# Substitutions in a minibinder against Streptomyces EspC

The target was the excreted virulence factor EspC (Type VII ESX diderm) from Streptomyces.

Target sequence: MPQPDNPAHTDSQTVAQRIEALYGQPLAELEALADVPESTLLAALTGNHSALAFAERNIAFQLERLRELTSPEREIGRFDAGHILDCARRIAESVATRDAYAKSTGAVLGGLRRTTAPDTQPPAPPVSAAPTAATSRTR

Starting binder: SEDEEEELIARYLEIMFGAKVERRRDPKTGDPYFALSTAGDNFEIKKEAAKDLMELIKKEFEEALAEAEAAEQ

The predicted pose of the binder on its target:
């Protein structure tokens, strides 16, 4: 089990925690609920979290590739130089994507508040009775 | 005008989220916000956050369009 030396301070984890705080449920359950077409805000938030996480993984992948391409024992020919440039370009693109999604999703979550109608909303999420529970449910 | 912009944002939110949207002002600061009512959830969103949300959705649409265009070389 690889254990990172650093705390898990990725932007996607921060966004996930804020989405979970907004809805009061784990993100995995919210992602299942977001598959309903009528759940547009939840789908937007969880989809943006996924895009943010993907950009973070791609940065990590490209950084490792760049480290390999720039190994001190490696002779750098024209072919290798082209791959290094491409790696750097892909990193720059993914960093811009990560920062844009983190900033925008963070701003949305910072200005968004769930206002349960006073004592008229169930304490559970509004879509917890989804029909995906096909076993024995009679509704 | 600011009034026209807020009305356009409200109509966009109604369409995009299938919600009833009311324009409101914070009584302490005068800052605009929107109250969204949907079938199962009610939200309040500040005007600037609503603009950020619209931009985020626009970015997703533009990325999807660009991917489709790249596939049609």
């Amino acid at each position: 089990m690889p254990q990172p030396d650093n705390p898990a301070h990725t932007d996607s984890q921060t966004v996930a925690q804020r989405i979970e705080a907004l809805y009061g449920q784990p993100l995995a359950e919210l992602e299942a609920l977001a598959d309903v077409p009528e759940s547009t805000l939840l789908a937007a938030l969880t989809g943006n979290h996924s895009a943010l996480a993907f950009a973070e993984r791609n940065i990590a992948f490209q950084l490792e590739r760049l480290r390999e391409l720039t190994s001190p024992e490696r002779e750098i020919g024209r072919f290798d130089a082209g791959h290094i440039l491409d790696c750097a370009r892909r990193i720059a693109e993914s960093v811009a994507t990560r920062d844009a999604y983190a900033k925008s999703t963070g701003a949305v979550l910072g200005g968004l508040r769930r206002t349960t109608a006073p004592d008229t909303q169930p304490p559970a999420p509004p879509v917890s009775a989804a029909p995906t529970a096909a076993t024995s449910r009679t509704r | 005008s600011e009034d026209e912009e807020e009305e356009l944002i409200a109509r966009y939110l109604e369409i995009m989220f299938g919600a009833k949207v009311e324009r409101r002002r914070d009584p302490k600061t005068g800052d605009p916000y929107f109250a969204l009512s949907t079938a199962g959830d009610n939200f309040e969103i500040k005007k600037e956050a609503a603009k950020d949300l619209m931009e985020l959705i626009k970015k997703e649409f533009e990325e999807a369009l660009a991917e489709a265009e790249a596939a049609e070389q």

All structures and binding outcomes here were computed, and none was checked by experiment.

## Step 1: G40->S, D41->T and L53->W

For the variant with G40->S, D41->T and L53->W, predicted affinity declined sharply. In the starting binder, loop residue G40 had no stable contact, D41 on strand 3 formed a salt bridge with target R114, and L53 on helix 2 rested against target V108. The variant could not be placed reliably on the target. Tryptophan may have been too bulky, but the effects of the three substitutions could not be separated. The start remained the baseline.

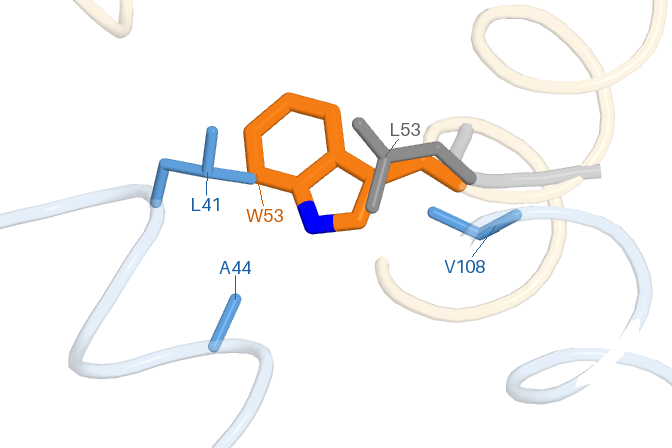
L53->W laid onto the earlier pose, with the old side chain in gray, the new one in orange and target L41, A44 and V108 in blue. Throughout, dashed lines are the polar contacts of just the one model drawn; the description keeps to bonds found in a majority of the models.

## Step 2: F17->N

With F17->N, predicted binding came out stronger than for the baseline. On binder helix 1, phenylalanine had leaned against target T40 and L41, whereas asparagine hydrogen-bonded to the L41 backbone. The backbone of binder M16 also gained a hydrogen bond to target T40, and binder F43 reached target L22. Removing the large ring plausibly let the helix approach more closely. N17 was carried forward.

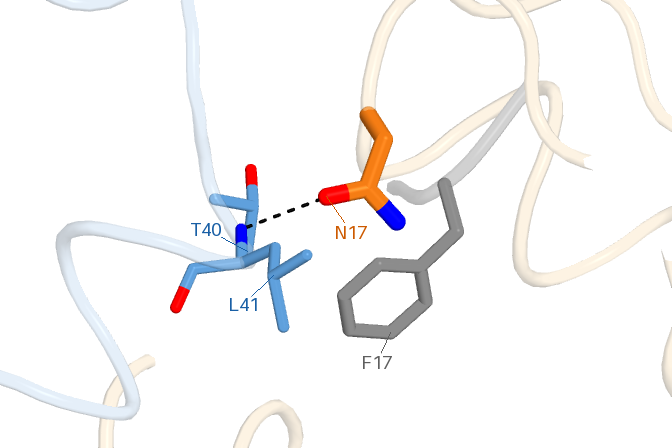
F17->N beside target T40 and L41.

## Step 3: L53->E

When L53->E was made in this binder, modelled binding went down steeply. Leucine had sat against target L41 and V108, and the glutamate variant had no dependable binding mode. Burying a charge between those hydrophobic side chains was the likely cost. The baseline kept L53.

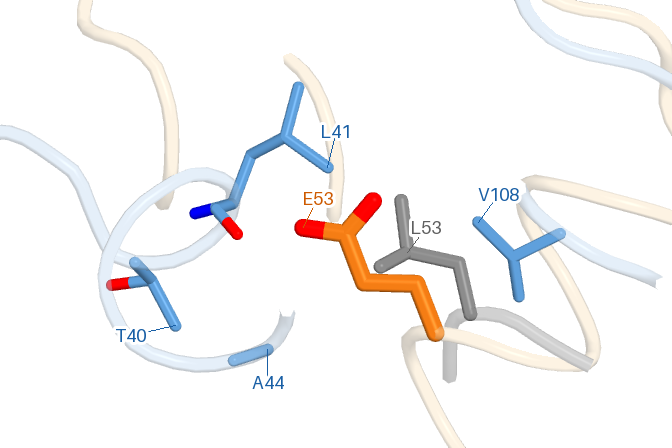
L53->E overlaid on the earlier pose, near target T40, L41, A44 and V108.

## Step 4: L56->M

The binder was altered by L56->M, and its predicted grip tightened. From helix 2, leucine had touched target N48 and V108. Methionine kept both and added target A44 and T105, probably because its longer, flexible chain fitted better between the target's helices. This variant became the baseline.

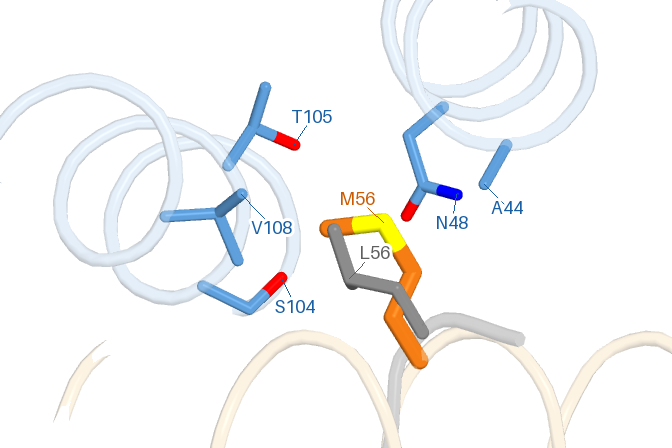
L56->M among target A44, N48, S104, T105 and V108.

## Step 5: I57->D

For the I57->D variant, computed affinity declined. The helix 2 isoleucine had packed against target T40, while aspartate found no lasting partner. Binder M56 picked up target S104, but binder E60 lost a hydrogen bond to target N48. In this background the losses apparently outweighed the gain, and the baseline was unchanged.

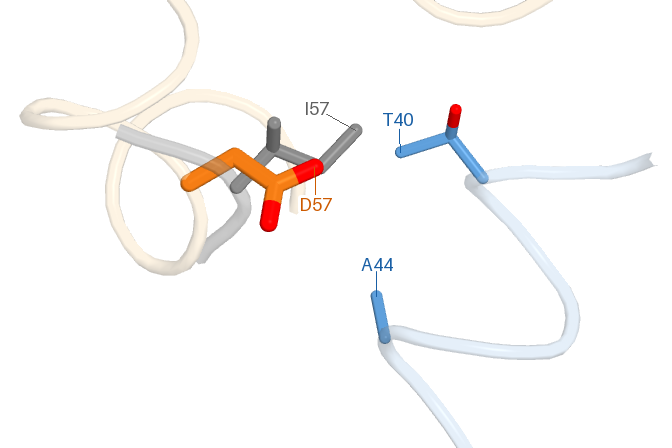
I57->D near target T40 and A44.

## Step 6: G40->N

With G40->N, predicted binding came out about equal to the baseline. Glycine had made no consistent contact, and asparagine only grazed target R114, seemingly too little to matter. The substitution was not kept.

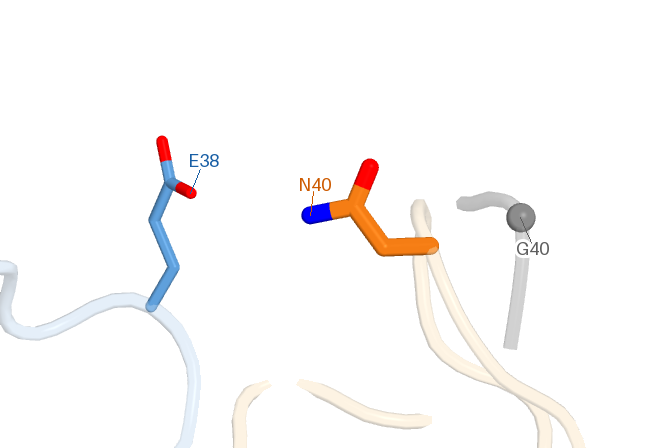
G40->N near target E38, with the old binder laid onto the new pose.

## Step 7: N17->A and N42->Y

When N17->A and N42->Y were made together, modelled binding went up. Binder A17 traded the hydrogen bond to target L41 for packing against T40, and binder M16 lost its bond to that threonine. On strand 3, Y42 preserved asparagine's backbone hydrogen bonds with target T115 and added contact with target A117. Binder T38 also met target L41.

The aromatic ring may have offered the target's loop a broader surface, though neither substitution was tested alone. Both entered the baseline.

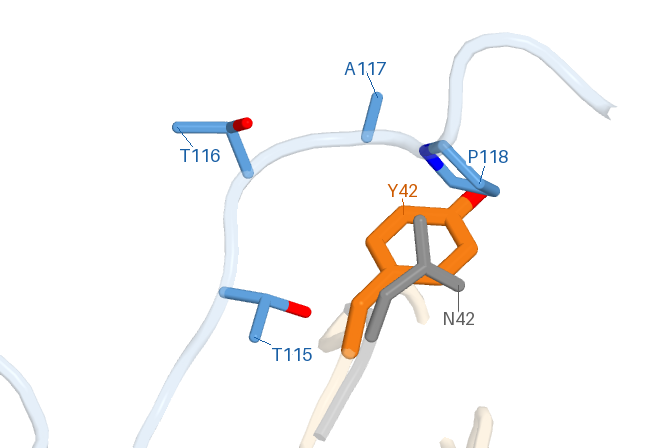
N42->Y along target T115, T116, A117 and P118, with the old binder laid onto the new pose.

## Step 8: D52->W and M56->N

The binder was altered by D52->W and M56->N, and its predicted grip loosened greatly. Binder D52 had touched target A107, and M56 had spanned target A44, N48, T105 and V108. No trustworthy complex emerged for the variant. Crowding by tryptophan, loss of methionine's nonpolar reach, or both could have been responsible. Neither was retained.

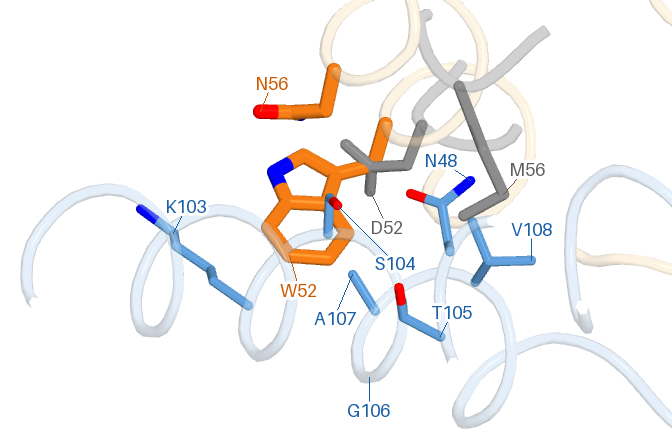
D52->W and M56->N overlaid on the earlier pose, near target N48, S104, T105, A107 and V108.

## Step 9: D41->G

For the D41->G variant, predicted affinity held steady. Aspartate had contacted target Y23 and formed the salt bridge with target R114, which glycine merely brushed. Binder T38 lost target L41, and binder Y42 exchanged a hydrogen bond to target T115 for packing. However, the backbone of binder G40 gained a hydrogen bond to target R114, which may have compensated. The salt bridge thus looked dispensable, although the baseline stayed as it was.

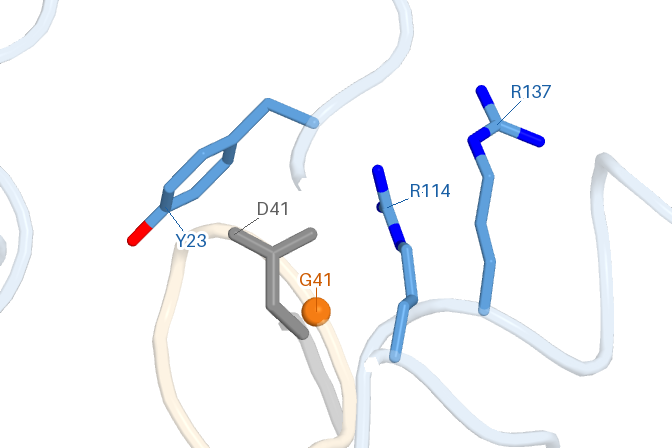
D41->G with target Y23, R114 and R137.

## Step 10: G40->D, D41->G and I57->D

With G40->D, D41->G and I57->D, computed binding came out stronger than for the baseline. Where glycine had been idle, binder D40 lay against target Y23 and made a backbone hydrogen bond to target R114. Binder G41 gave up the Y23 contact and the salt bridge, and D57 lost isoleucine's by now faint contact with target T40 and A44.

The whole binder also shifted. Its A17 gained packing and a backbone-to-backbone hydrogen bond with target L41, and its M56 reached target Y101. Meanwhile, binder T38 and L53 left target L41, and binder D52 eased off target A107.

Alone, D41->G had been neutral and I57->D unfavorable in an earlier baseline, so the gain might have come from D40 or from the combination and its new seating. All three were carried forward.

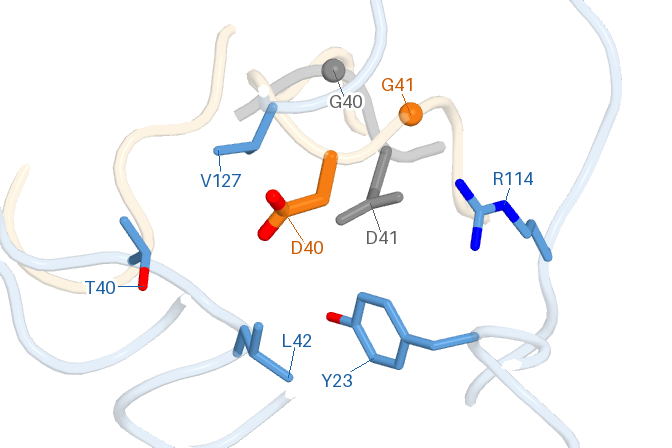
G40->D and D41->G near target Y23 and R114, with the old binder laid onto the new pose.

## Step 11: L53->S

When L53->S was made, predicted binding went down sharply. Leucine had packed against target V108, but serine only skimmed it and S104. Binder A49 also lost target V108 and G111, and binder M56 lost target N48. Together with the tryptophan and glutamate variants, this suggested that helix 2 needed a medium-sized hydrophobic anchor here. L53 stayed.

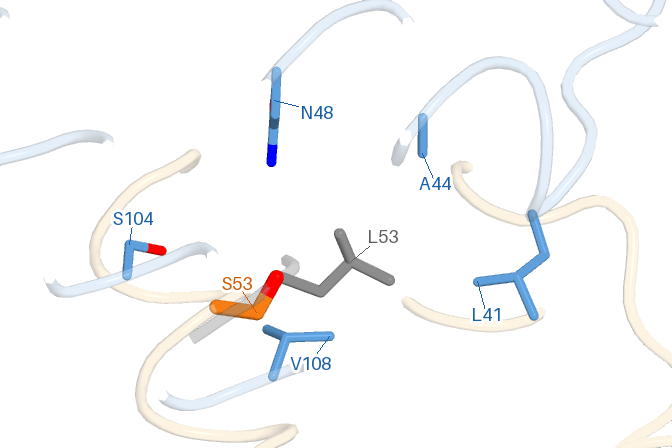
L53->S among target L41, A44, N48, S104 and V108.

## Step 12: D52->V

The binder was altered by D52->V, and its modelled grip tightened. Aspartate had made only glancing contact with target S104, A107 and V108, whereas valine settled against all three. A compact nonpolar group probably suited this uncharged helical surface better than a carboxylate. Binder Y42 also gained target P118, while binder M56 lost target T105. V52 joined the baseline.

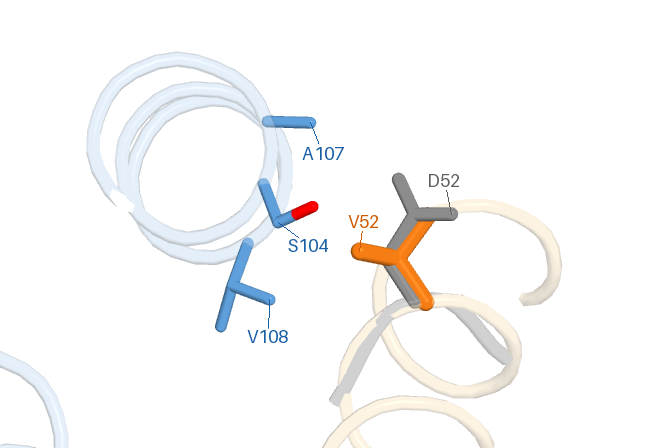
D52->V facing target S104, A107 and V108.

## Step 13: A17->L and V52->L

For the variant with A17->L and V52->L, predicted affinity declined. Binder L17 still touched target L41 but lacked alanine's backbone hydrogen bond to it, and the backbone bond between binder G18 and target S39 disappeared too. Binder L52 met target S104, A107 and V108 more loosely than valine had. A new hydrogen bond from binder D40 to target Y23 did not make up the difference. Either leucine may have been too large for its site, and both were dropped.

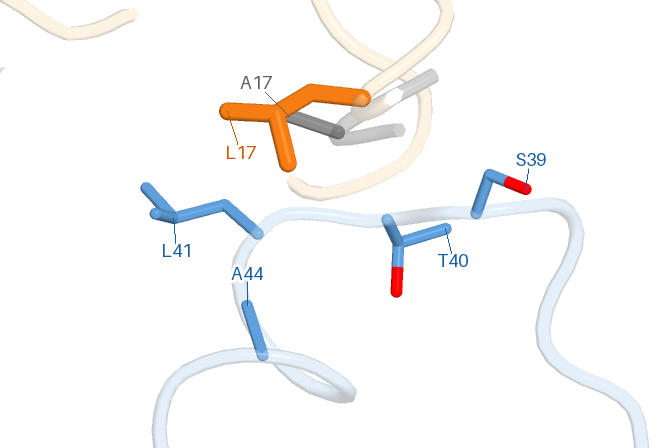
A17->L beside target S39, T40, L41 and A44.

## Step 14: K46->R, A49->G and M56->Q

With K46->R, A49->G and M56->Q, computed binding came out far weaker than for the baseline. On strand 3, R46 kept lysine's backbone bond and packing with target G111 but brought its positive charge close to target R113. On helix 2, G49 lacked the methyl group that had fitted against target V108 and G111. Binder Q56 hydrogen-bonded to target N48 in place of methionine's packing against target N48, Y101 and S104.

Elsewhere, binder G18 and Y42 lost hydrogen bonds to target S39 and T115, respectively, and binder F43 lost target R113. Repulsion, poorer packing and a helix destabilized by glycine could each have contributed. None of the substitutions was kept.

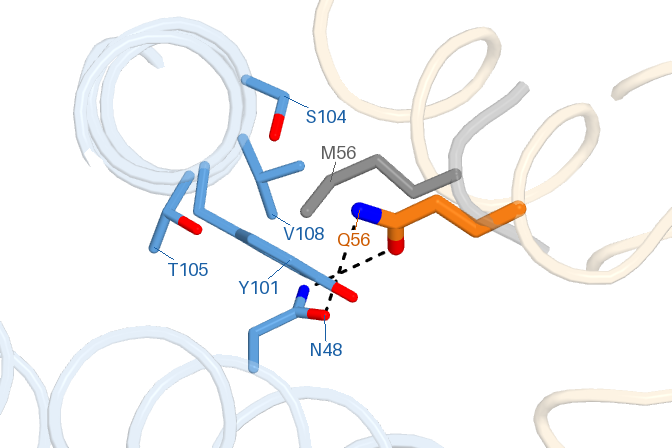
M56->Q among target N48, Y101, S104, T105 and V108.

## Step 15: A17->S

When A17->S was made, modelled binding went down. Serine still touched target L41, but a backbone hydrogen bond to target T40 replaced the one with L41. Binder G18 again lost its bond with target S39, and binder F43 lost target R113. Small size alone seemed insufficient, perhaps because the hydroxyl disturbed the backbone pairing. The baseline kept A17.

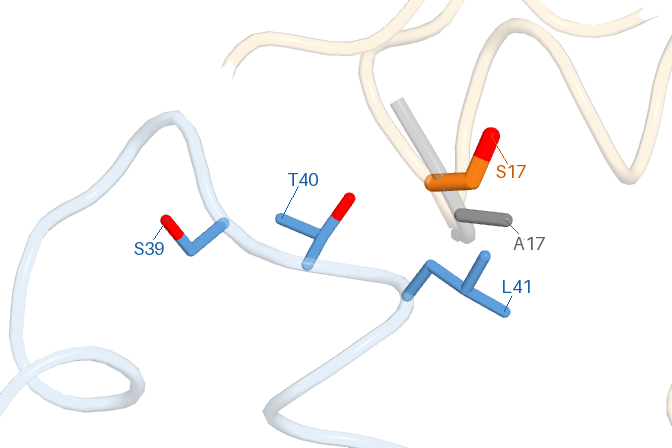
A17->S beside target S39, T40 and L41.

## Step 16: V52->S

The binder was altered by V52->S, and its predicted grip loosened. Serine scarcely reached target S104, A107 and V108, which valine had covered. As with aspartate, a polar side chain appeared a poor match for this patch, so V52 stayed.

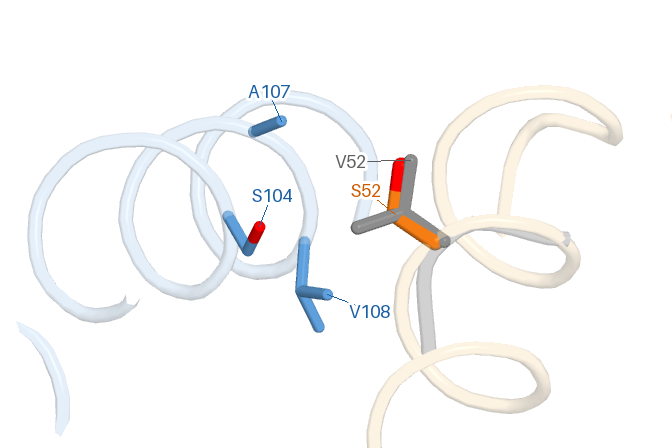
V52->S facing target S104, A107 and V108.

## The best design and what the target favored

The design from step 12 ranked best, with predicted binding far stronger than the start's. Relative to the start, it carried F17->A, G40->D, D41->G, N42->Y, D52->V, L56->M and I57->D.

Final binder: SEDEEEELIARYLEIMAGAKVERRRDPKTGDPYFALSTADGYFEIKKEAAKVLMEMDKKEFEEALAEAEAAEQ

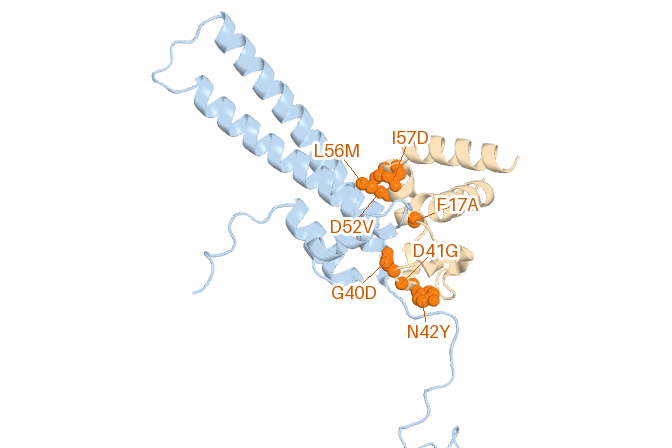
The whole final complex, with the target in pale blue, the binder in pale orange and side chains that differ from the start as orange spheres.

The predictions favored a binder strand paired with the target's backbone, with binder Y42, E44 and K46 bonded to target T115, R113 and G111, respectively. Hydrophobic side chains reinforced it: binder F43 lay among target L22, Y23, L41 and L112, and binder I45 against L112. The acidic E44 formed a salt bridge with target R113, and the aromatic Y42 covered target T116 to P118. Just before the strand, binder D40 engaged target Y23 and R114.

Against the target's helices, the models preferred closely sized nonpolar residues on the binder: alanine at 49, valine at 52, leucine at 53 and methionine at 56. At binder position 17 they favored alanine, which appeared to let A17 and G18 pair with the backbone of target L41 and S39.

The predictions argued against polar residues at binder positions 52 and 53, and against phenylalanine or serine at 17. Larger residues at 52 or 53, leucine at 17, amides at 56, glycine at 49 and arginine at 46 also looked risky, though they were seen only in combinations. Aspartate at 57 was unfavorable alone, so its presence in the best design was no evidence that it helped.